User: The target is a putative redox-active protein from Chloroflexota.

Target sequence: MKYSDEIILKAYQSGYEYEGTRGNCAQCVLAALMDTIGGIEDNIFQAAYGLHGGTVSNGVGTCGALAGAIIAIGTRYGRDRAAFDRGEKECKNDLLARELCNKFFEVYGGLTCEKVQTAIMGRSFNMKDPEERKLYLACGGHVDKCTSVVGNAAKWTIEILNQFEE

Starting minibinder sequence: GRYRDFRYYDEEDYRRYYEDYEKDMEKRKALVEETFKKVREEVAKRGDGKVSVEEFEKLLQKYIKIVREERARRQ

Computed backbone of the complex, before any changes:
Amino acid sequence: MKYSDEIILKAYQSGYEYEGTRGNCAQCVLAALMDTIGGIEDNIFQAAYGLHGGTVSNGVGTCGALAGAIIAIGTRYGRDRAAFDRGEKECKNDLLARELCNKFFEVYGGLTCEKVQTAIMGRSFNMKDPEERKLYLACGGHVDKCTSVVGNAAKWTIEILNQFEE
Amino acid sequence: GRYRDFRYYDEEDYRRYYEDYEKDMEKRKALVEETFKKVREEVAKRGDGKVSVEEFEKLLQKYIKIVREERARRQ
């Protein structure tokens, strides 16, 4: 079943707005997807908390928006515990997850918080440093920069699901 | 380098940092909320109320500037 353009727009809007008002890119992507396509349990949302800021604000880890979207894909296509216990290796997860990474490479030039920030703001910021956080905010970090990344991650996740879930 | 270690100042300096950050975040929340309100009002005027993601993004950029300027005039 395909998700409509209206659902895709709603996911983009919700992700953007949540990032601008709540923060934590990973949780914002997950919340946007929970509101639109569902299928994500609350404990998964909670478990994603530490993926913010390139992994607990380290900046060099995976972009939180990408990480949240990868988790969402995994809830549908990842290897479940029973398959893990049987030693099964095959699942569709990486087909979809790789497509999402391809979008991040195409649009942002990389997968890490550092590279994504550099693409959208001209530099990256050490989010553990108070003065760097002020500069991040001044560059539009929670207004129209990382907010757009979260919106895009939610949108692209649904678009990729449409491709693979005919 | 660009990824300097976070240095903990004394406890009072750390507390002030959080207070300043929270004030900045409240202003940004208000800016985003007001912007979304204006964009939604604009979309509603378009008859069928439908826009593409690309059109929505353009409206966001337009109204972010307008709302930021209006808020600056209020202070």
């Amino acid at each position: 079943m395909k998700y409509s353009d209206e659902i895709i727009l709603k996911a983009y809007q919700s992700g953007y707005e949540y990032e601008g008002t709540r923060g934590n890119c990973a949780q914002c992507v997950l919340a946007a997807l929970m509101d639109t396509i569902g299928g994500i349990e609350d404990n998964i949302f909670q478990a994603a908390y530490g993926l913010h800021g390139g992994t607990v604000s380290n900046g060099v880890g995976t972009c939180g928006a990408l990480a949240g979207a990868i988790i969402a894909i995994g809830t549908r296509y990842g290897r479940d515990r029973a398959a893990f216990d049987r030693g099964e290796k095959e699942c569709k997860n990486d087909l979809l997850a790789r497509e999402l990474c391809n979008k991040f490479f195409e649009v942002y030039g990389g997968l890490t918080c550092e590279k994504v920030q550099t693409a959208i703001m001209g530099r990256s910021f050490n989010m553990k440093d108070p003065e760097e956080r002020k500069l991040y905010l001044a560059c539009g970090g929670h207004v129209d920069k990382c907010t757009s990344v979260v919106g895009n991650a939610a949108k692209w996740t649904i678009e990729i699901l449409n491709q693979f879930e005919e | 380098g660009r990824y300097r270690d976070f240095r903990y100042y004394d406890e009072e300096d750390y507390r002030r940092y959080y207070e300043d950050y929270e004030k900045d975040m409240e202003k940004r929340k208000a800016l985003v909320e007001e912007t979304f309100k204006k964009v939604r009002e604009e979309v509603a005027k378009r008859g069928d109320g439908k826009v593409s993601v690309e059109e929505f993004e353009k409206l966001l950029q337009k109204y972010i500037k307008i709302v930021r300027e209006e808020r600056a005039r209020r202070q």

Expert: The structures and binding effects discussed here, however plausible, are only computed predictions.

User: The first step combines F6W and R40A. The binder's Phe6 rests on the target's Lys128, and its Arg40 forms a salt bridge with the target's Glu17. Is binding lower or higher afterward?

Expert: Lower, by prediction, so the starting sequence remains the working design. The variant has no reliable pose. Alanine cannot keep the salt bridge, and tryptophan may fit poorly, but either mutation could be responsible.

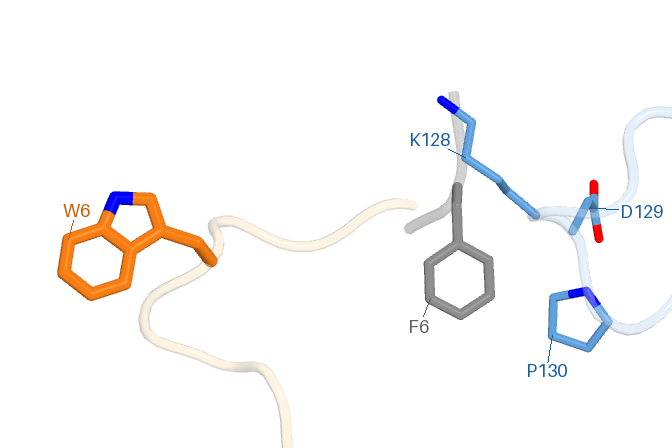
F6W near the target's Lys128, Asp129 and Pro130, with the old side chain gray, the new one orange and target residues blue. Throughout, dashed lines are the polar contacts of just the one model drawn; some don't hold up in repeat predictions, and the text doesn't count them.

User: What do Y3S and F36N do to binding? Tyr3 touches the target's Gly59, Val60, Glu114 and Asn126, while Phe36 lies against its Gln13, Tyr16 and Glu17.

Expert: They weaken predicted binding and are dropped. No convincing complex emerges. Both replace an aromatic ring with a small polar group, so lost packing is a likely cause, at one site or both.

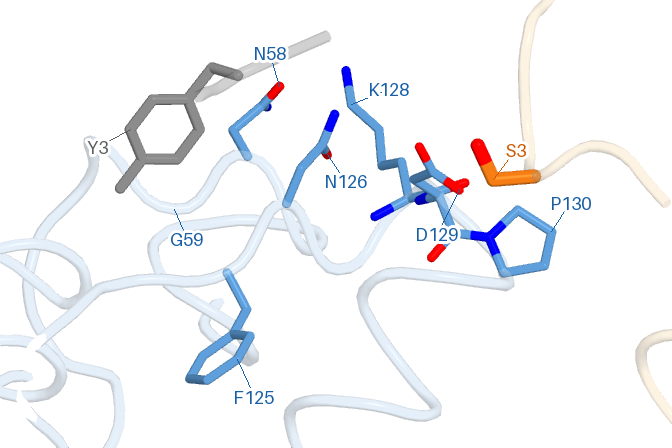
Y3S near the target's Gly59, Asn126 and Lys128.

User: The binder's Glu57 packs against the target's Tyr12 and hydrogen-bonds to it. Can you tell me how binding shifts, if at all, with E57Q?

Expert: It doesn't shift appreciably in the prediction, so Glu57 stays. Glutamine still leans on Tyr12 but hydrogen-bonds to the target's Asn152 instead, suggesting that the charge is dispensable.

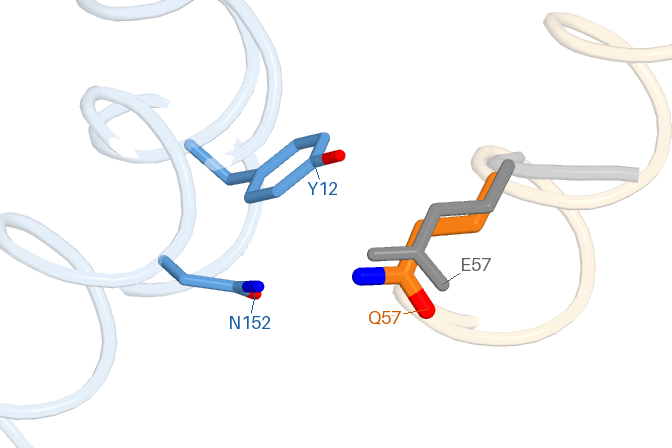
E57Q with the target's Tyr12 and Asn152.

User: Glu54, in the binder's second helix, has no steady target contact. Is binding lower or higher after E54R?

Expert: Neither; it is predicted to be essentially the same, and the mutation is not kept. Arginine finds no lasting partner either, which probably explains why reversing the charge matters so little.

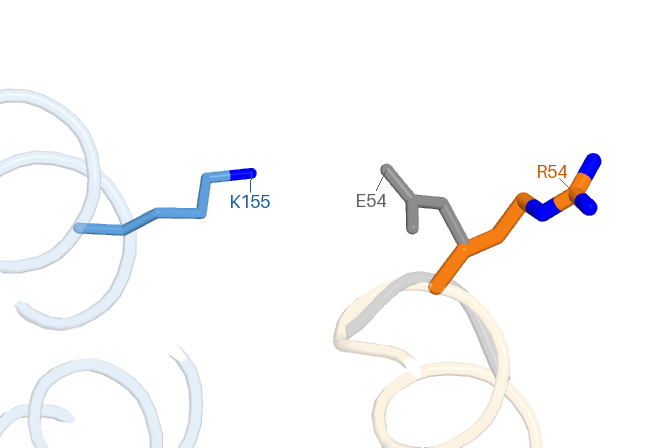
E54R near the target's Lys155.

User: What do R2K and V53T do? Arg2 hydrogen-bonds to the backbone of the target's Ser124, close to the like-charged Arg123. Val53 packs against the target's Leu9, Tyr12 and Lys155.

Expert: Nothing notable; predicted binding holds steady, and neither is adopted. Lys2 makes no stable contact. Thr53 loses Tyr12 but keeps the other two and adds a hydrogen bond to Lys155. Its valine-like shape may preserve enough of the fit.

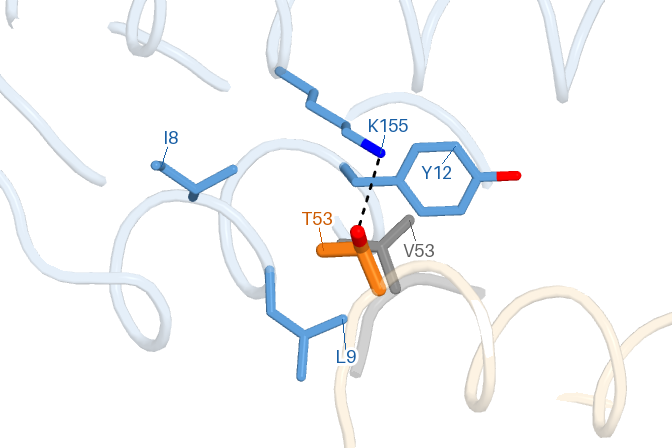
V53T among the target's Ile8, Leu9, Tyr12 and Lys155.

User: How does binding shift, if at all, with Y3F, at the tyrosine touching the target's Gly59, Val60, Glu114 and Asn126?

Expert: The predictions show no real shift, so Tyr3 stays. Phe3 holds none of those contacts, which suggests that this loop residue contributes little.

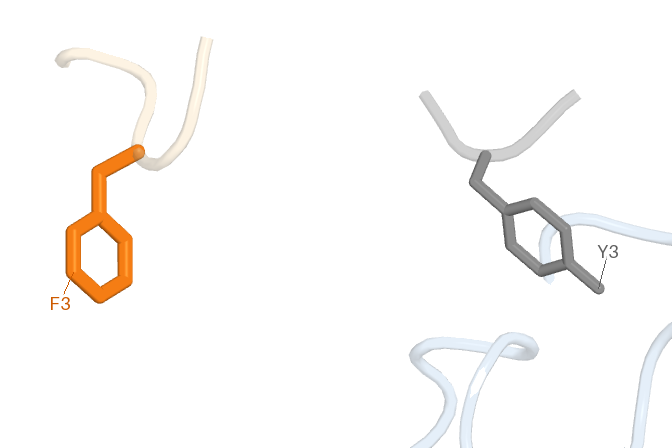
Y3F, with no target residue close enough to draw.

User: Is binding lower or higher after F6P and V51I? Phe6 rests on the target's Lys128, and Val51 only grazes its Leu9.

Expert: Neither, as modelled, and both are set aside. Pro6 gives up the Lys128 contact, while Ile51 still just brushes Leu9. The ring at position 6 appears dispensable.

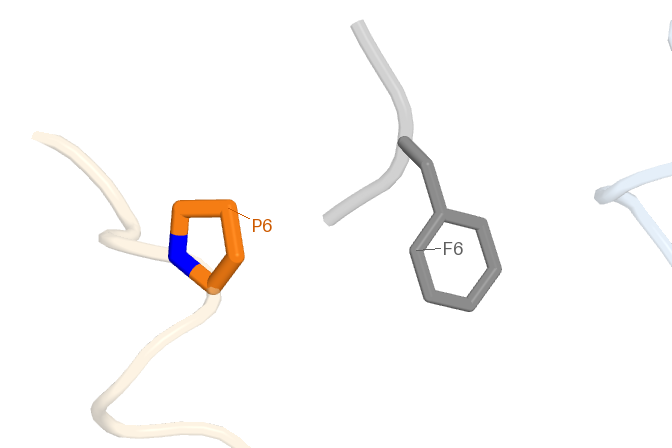
F6P, with no target residue near enough to show.

User: What about R2N with V53Y? Arg2 bonds to the target's Ser124 backbone, and Val53 sits against its Leu9, Tyr12 and Lys155.

Expert: Computed binding holds steady, leaving the working design unchanged. Asn2 has no regular partner. Tyr53 keeps all three contacts and hydrogen-bonds to the target's Asn152, so this site seems to have room for a ring without rewarding it.

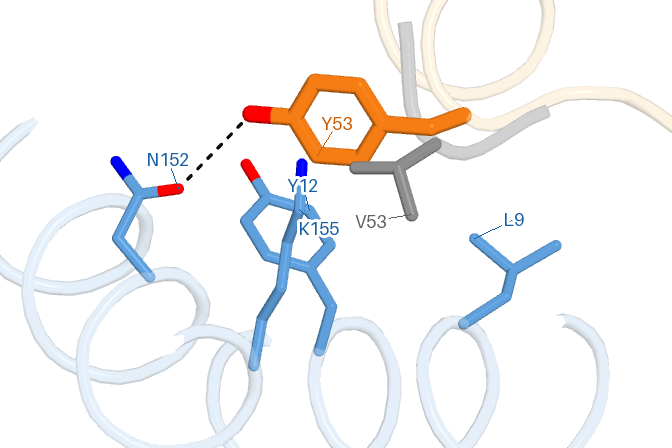
V53Y with the target's Leu9, Tyr12, Asn152 and Lys155.

User: The next step pairs Y3D with R4S. Tyr3 has the contacts already described, while Arg4 makes a backbone hydrogen bond to the target's Asn126 and a salt bridge with its Asp129. How does binding shift?

Expert: It is not expected to shift, and neither mutation is kept. Both positions lose their hold on the target at no apparent cost. That points to F36N as the likelier culprit in the earlier pairing with Y3S.

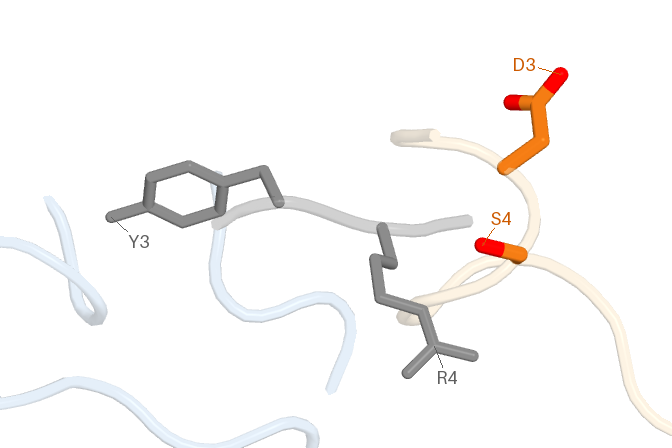
Y3D and R4S, with no target residue within drawing range.

User: The binder's Leu60 packs against the target's Tyr16. Is binding lower or higher after L60F?

Expert: Essentially the same by prediction, so leucine stays. Phe60 also lies on Tyr16. The binder's Gln61 gains a hydrogen bond to the target's Asp144, but its Leu31 loses the target's Val143. The larger side chain seems to rearrange contacts without improving them overall.

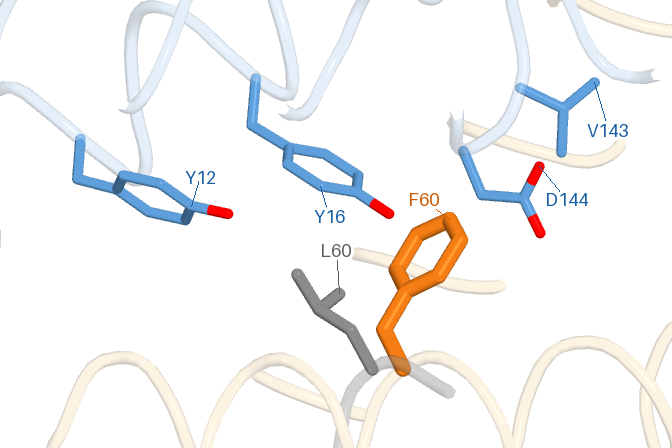
L60F near the target's Tyr12, Tyr16, Val143 and Asp144.

User: What does F36K alone do, replacing the ring that lies against the target's Gln13, Tyr16 and Glu17?

Expert: It weakens predicted binding and is discarded. The variant cannot be placed with confidence. Although lysine might pair with Glu17, a flexible, charged chain probably cannot replace the broad nonpolar face that phenylalanine lays on this helix.

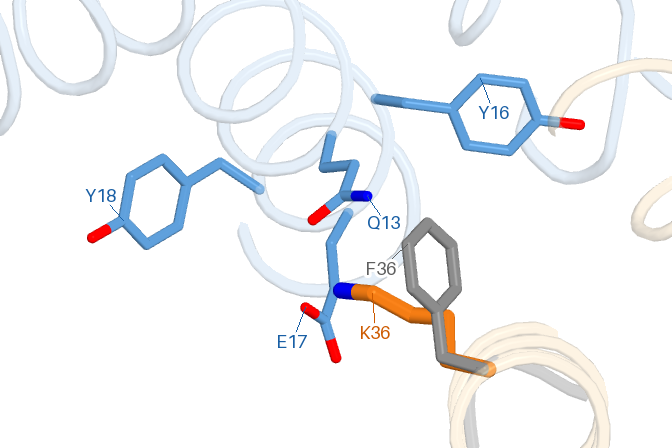
F36K near the target's Gln13, Tyr16 and Glu17.

User: How does binding shift with R28Y and F56Y? Arg28 packs on the target's Leu137 and Val143 and hydrogen-bonds to the Leu137 backbone. Phe56 touches the target's Leu9 and Gln13.

Expert: It shifts sharply upward in the prediction, and both mutations enter the working design. Tyr28 loses the hydrogen bond but covers Leu137, Ala138 and Val143, a nonpolar patch that plausibly suits a ring better than a charge. Tyr56 adds the target's Tyr12 to its contacts. Nearby, the binder's Tyr17 gains a hydrogen bond to the target's Met127 backbone, and its Tyr21 packs on Met127 and bonds to the target's His142. This step cannot divide the credit between the mutations.

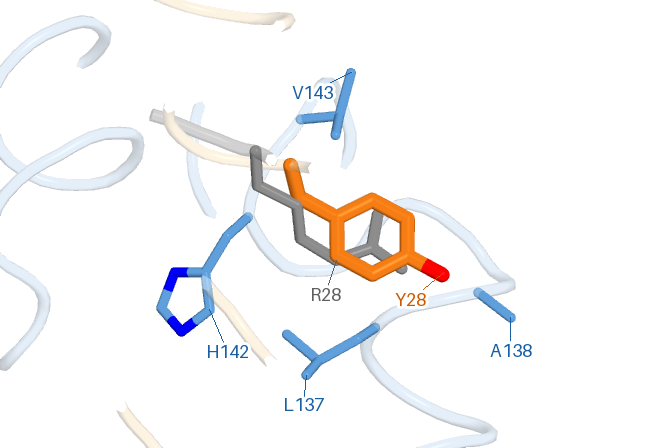
R28Y with the target's Leu137, Ala138, His142 and Val143.

User: Is binding lower or higher after Y28R and F36M? Tyr28 covers that patch, and Phe36 now touches the target's Tyr16 and Glu17.

Expert: Lower, as computed, so both rings stay. Arg28 resumes its old contacts, and those just gained by the binder's Tyr17 and Tyr21 vanish. Met36 reaches only Glu17. Tyr28 may help seat its neighbors, though the loss of Tyr16 packing could also explain the decline.

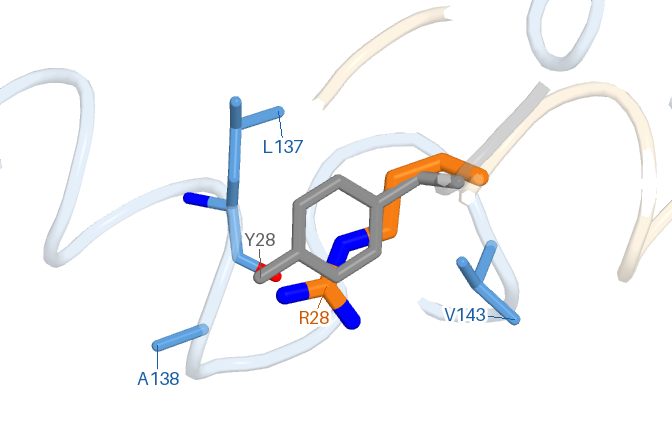
Y28R with the target's Leu137, Ala138 and Val143.

User: What do F6R and S52F do? Phe6 rests on the target's Lys128, and Ser52, in a loop, lightly brushes its Leu9.

Expert: They greatly weaken predicted binding and are rejected. Arg6 has no steady contact, and Phe52 only skims the target's Asp5. The contacts don't explain so large a drop, since Pro6 also lost Lys128 without evident harm.

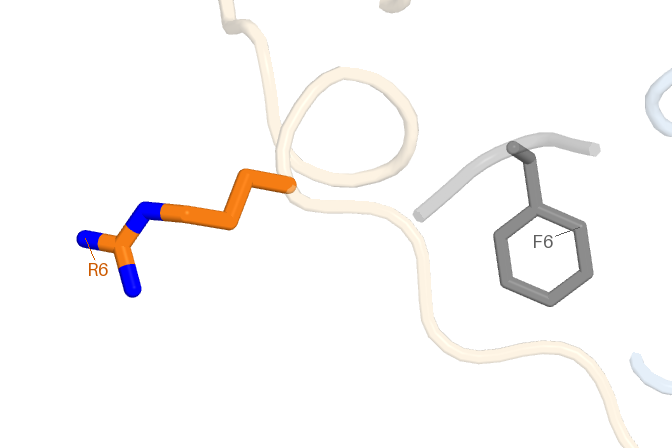
F6R, with no target residue close enough to appear.

User: How does binding shift with Y28D and I64Y? Tyr28 covers the target's Leu137, Ala138 and Val143, and Ile64 also touches Val143.

Expert: Predicted binding shifts far downward, and neither is retained. No dependable pose remains. Aspartate would put a short, charged group on a nonpolar patch, and Tyr64 might crowd Val143, but their effects cannot be separated.

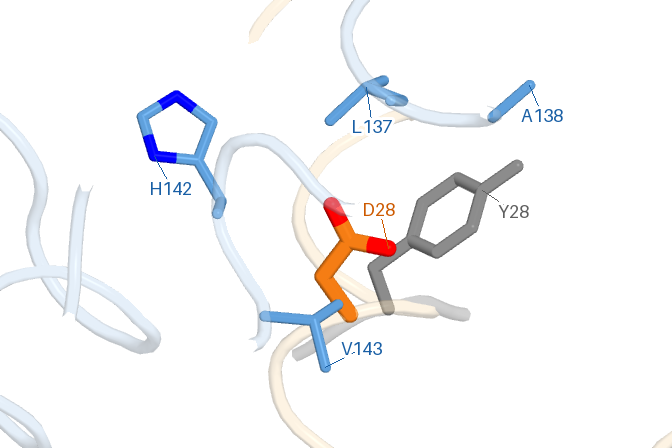
Y28D near the target's Leu137, Ala138, His142 and Val143.

User: The binder's Tyr9 sits in a loop with no steady target contact. Is binding lower or higher after Y9W?

Expert: Higher, by prediction, and Trp9 joins the working design. It packs against the target's Lys128, probably because the larger ring can reach the nonpolar stretch of that side chain.

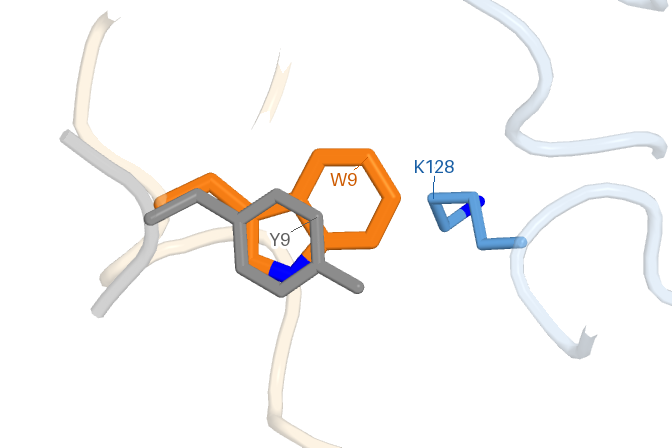
Y9W with the target's Lys128.

User: What do K29H and L60S do? Lys29 touches the target's Thr21, near the like-charged Arg22, and Leu60 packs against its Tyr16.

Expert: They weaken modelled binding substantially, so both are dropped. His29 keeps Thr21 and eases the charge conflict, but Ser60 scarcely reaches Tyr16. Lost nonpolar bulk at position 60 is the likelier cause, consistent with phenylalanine being tolerated there, though the histidine may contribute.

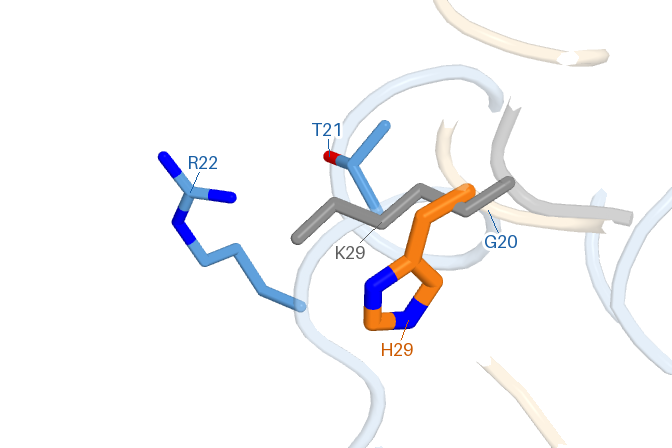
K29H near the target's Gly20, Thr21 and Arg22.

User: Asp10 and Asp48 lie in binder loops, neither in steady contact with the target. How does binding shift with D10T and D48S?

Expert: It shifts upward in the prediction, and both are carried forward. Thr10 still has no partner, while Ser48 hydrogen-bonds to the target's Glu6. A neutral hydroxyl plausibly suits that acidic neighbor better than aspartate does, but neither mutation is tested alone.

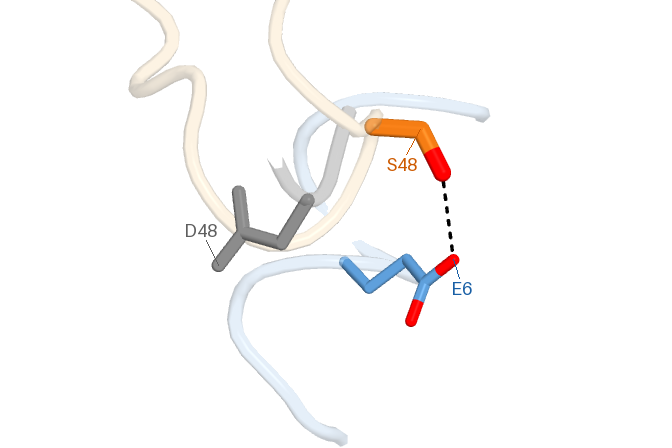
D48S with the target's Glu6.

User: Which design is best overall, and what does this target want from a binder?

Expert: The best carries Y9W, D10T, R28Y, F56Y and D48S. Its modelled interface is confident, and it is predicted to bind far better than the start.

Final sequence: GRYRDFRYWTEEDYRRYYEDYEKDMEKYKALVEETFKKVREEVAKRGSGKVSVEEYEKLLQKYIKIVREERARRQ

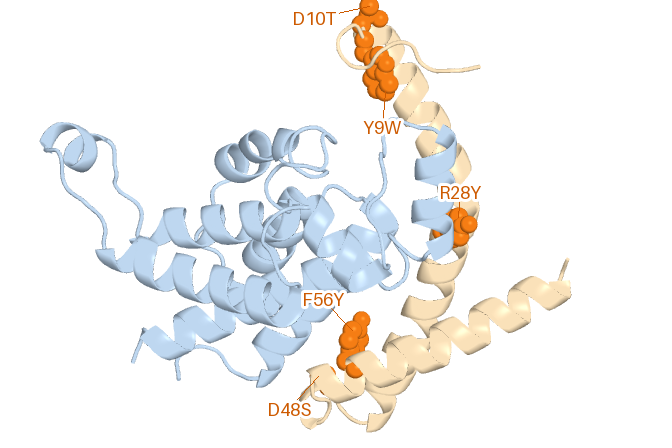
The final complex, with the target pale blue, the binder pale orange and the side chains that differ from the start as orange spheres.

The predictions favor aromatic and nonpolar packing on two target surfaces. On one, the binder's Tyr28 covers the target's Leu137, Ala138 and Val143, flanked by binder residues Tyr17 and Tyr21 reaching Met127 and Ile64 touching Val143. On the other, the target helix bearing Leu9, Tyr12 and Tyr16 appears to want phenylalanine at binder position 36, leucine or phenylalanine at 60, and a ring at 56, where tyrosine arrives together with Tyr28.

At the edges, the predictions favor keeping Arg40 opposite the target's Glu17 and a neutral Ser48 beside its Glu6, though neither effect is isolated. Tryptophan is favored at binder position 9, although its Lys128 contact does not persist in the final model. Binder positions 2 to 4, 53, 54 and 57 tolerate the mutations that leave the rest of the interface intact, and extra hydrogen bonds at 53 or 57 bring no predicted gain.

The predictions argue against lysine at 36 and against combining F6R with S52F. More tentatively, because the mutations come in pairs, they argue against a charge at 28, asparagine or methionine at 36, a small polar residue at 60 and a bulky ring at 64.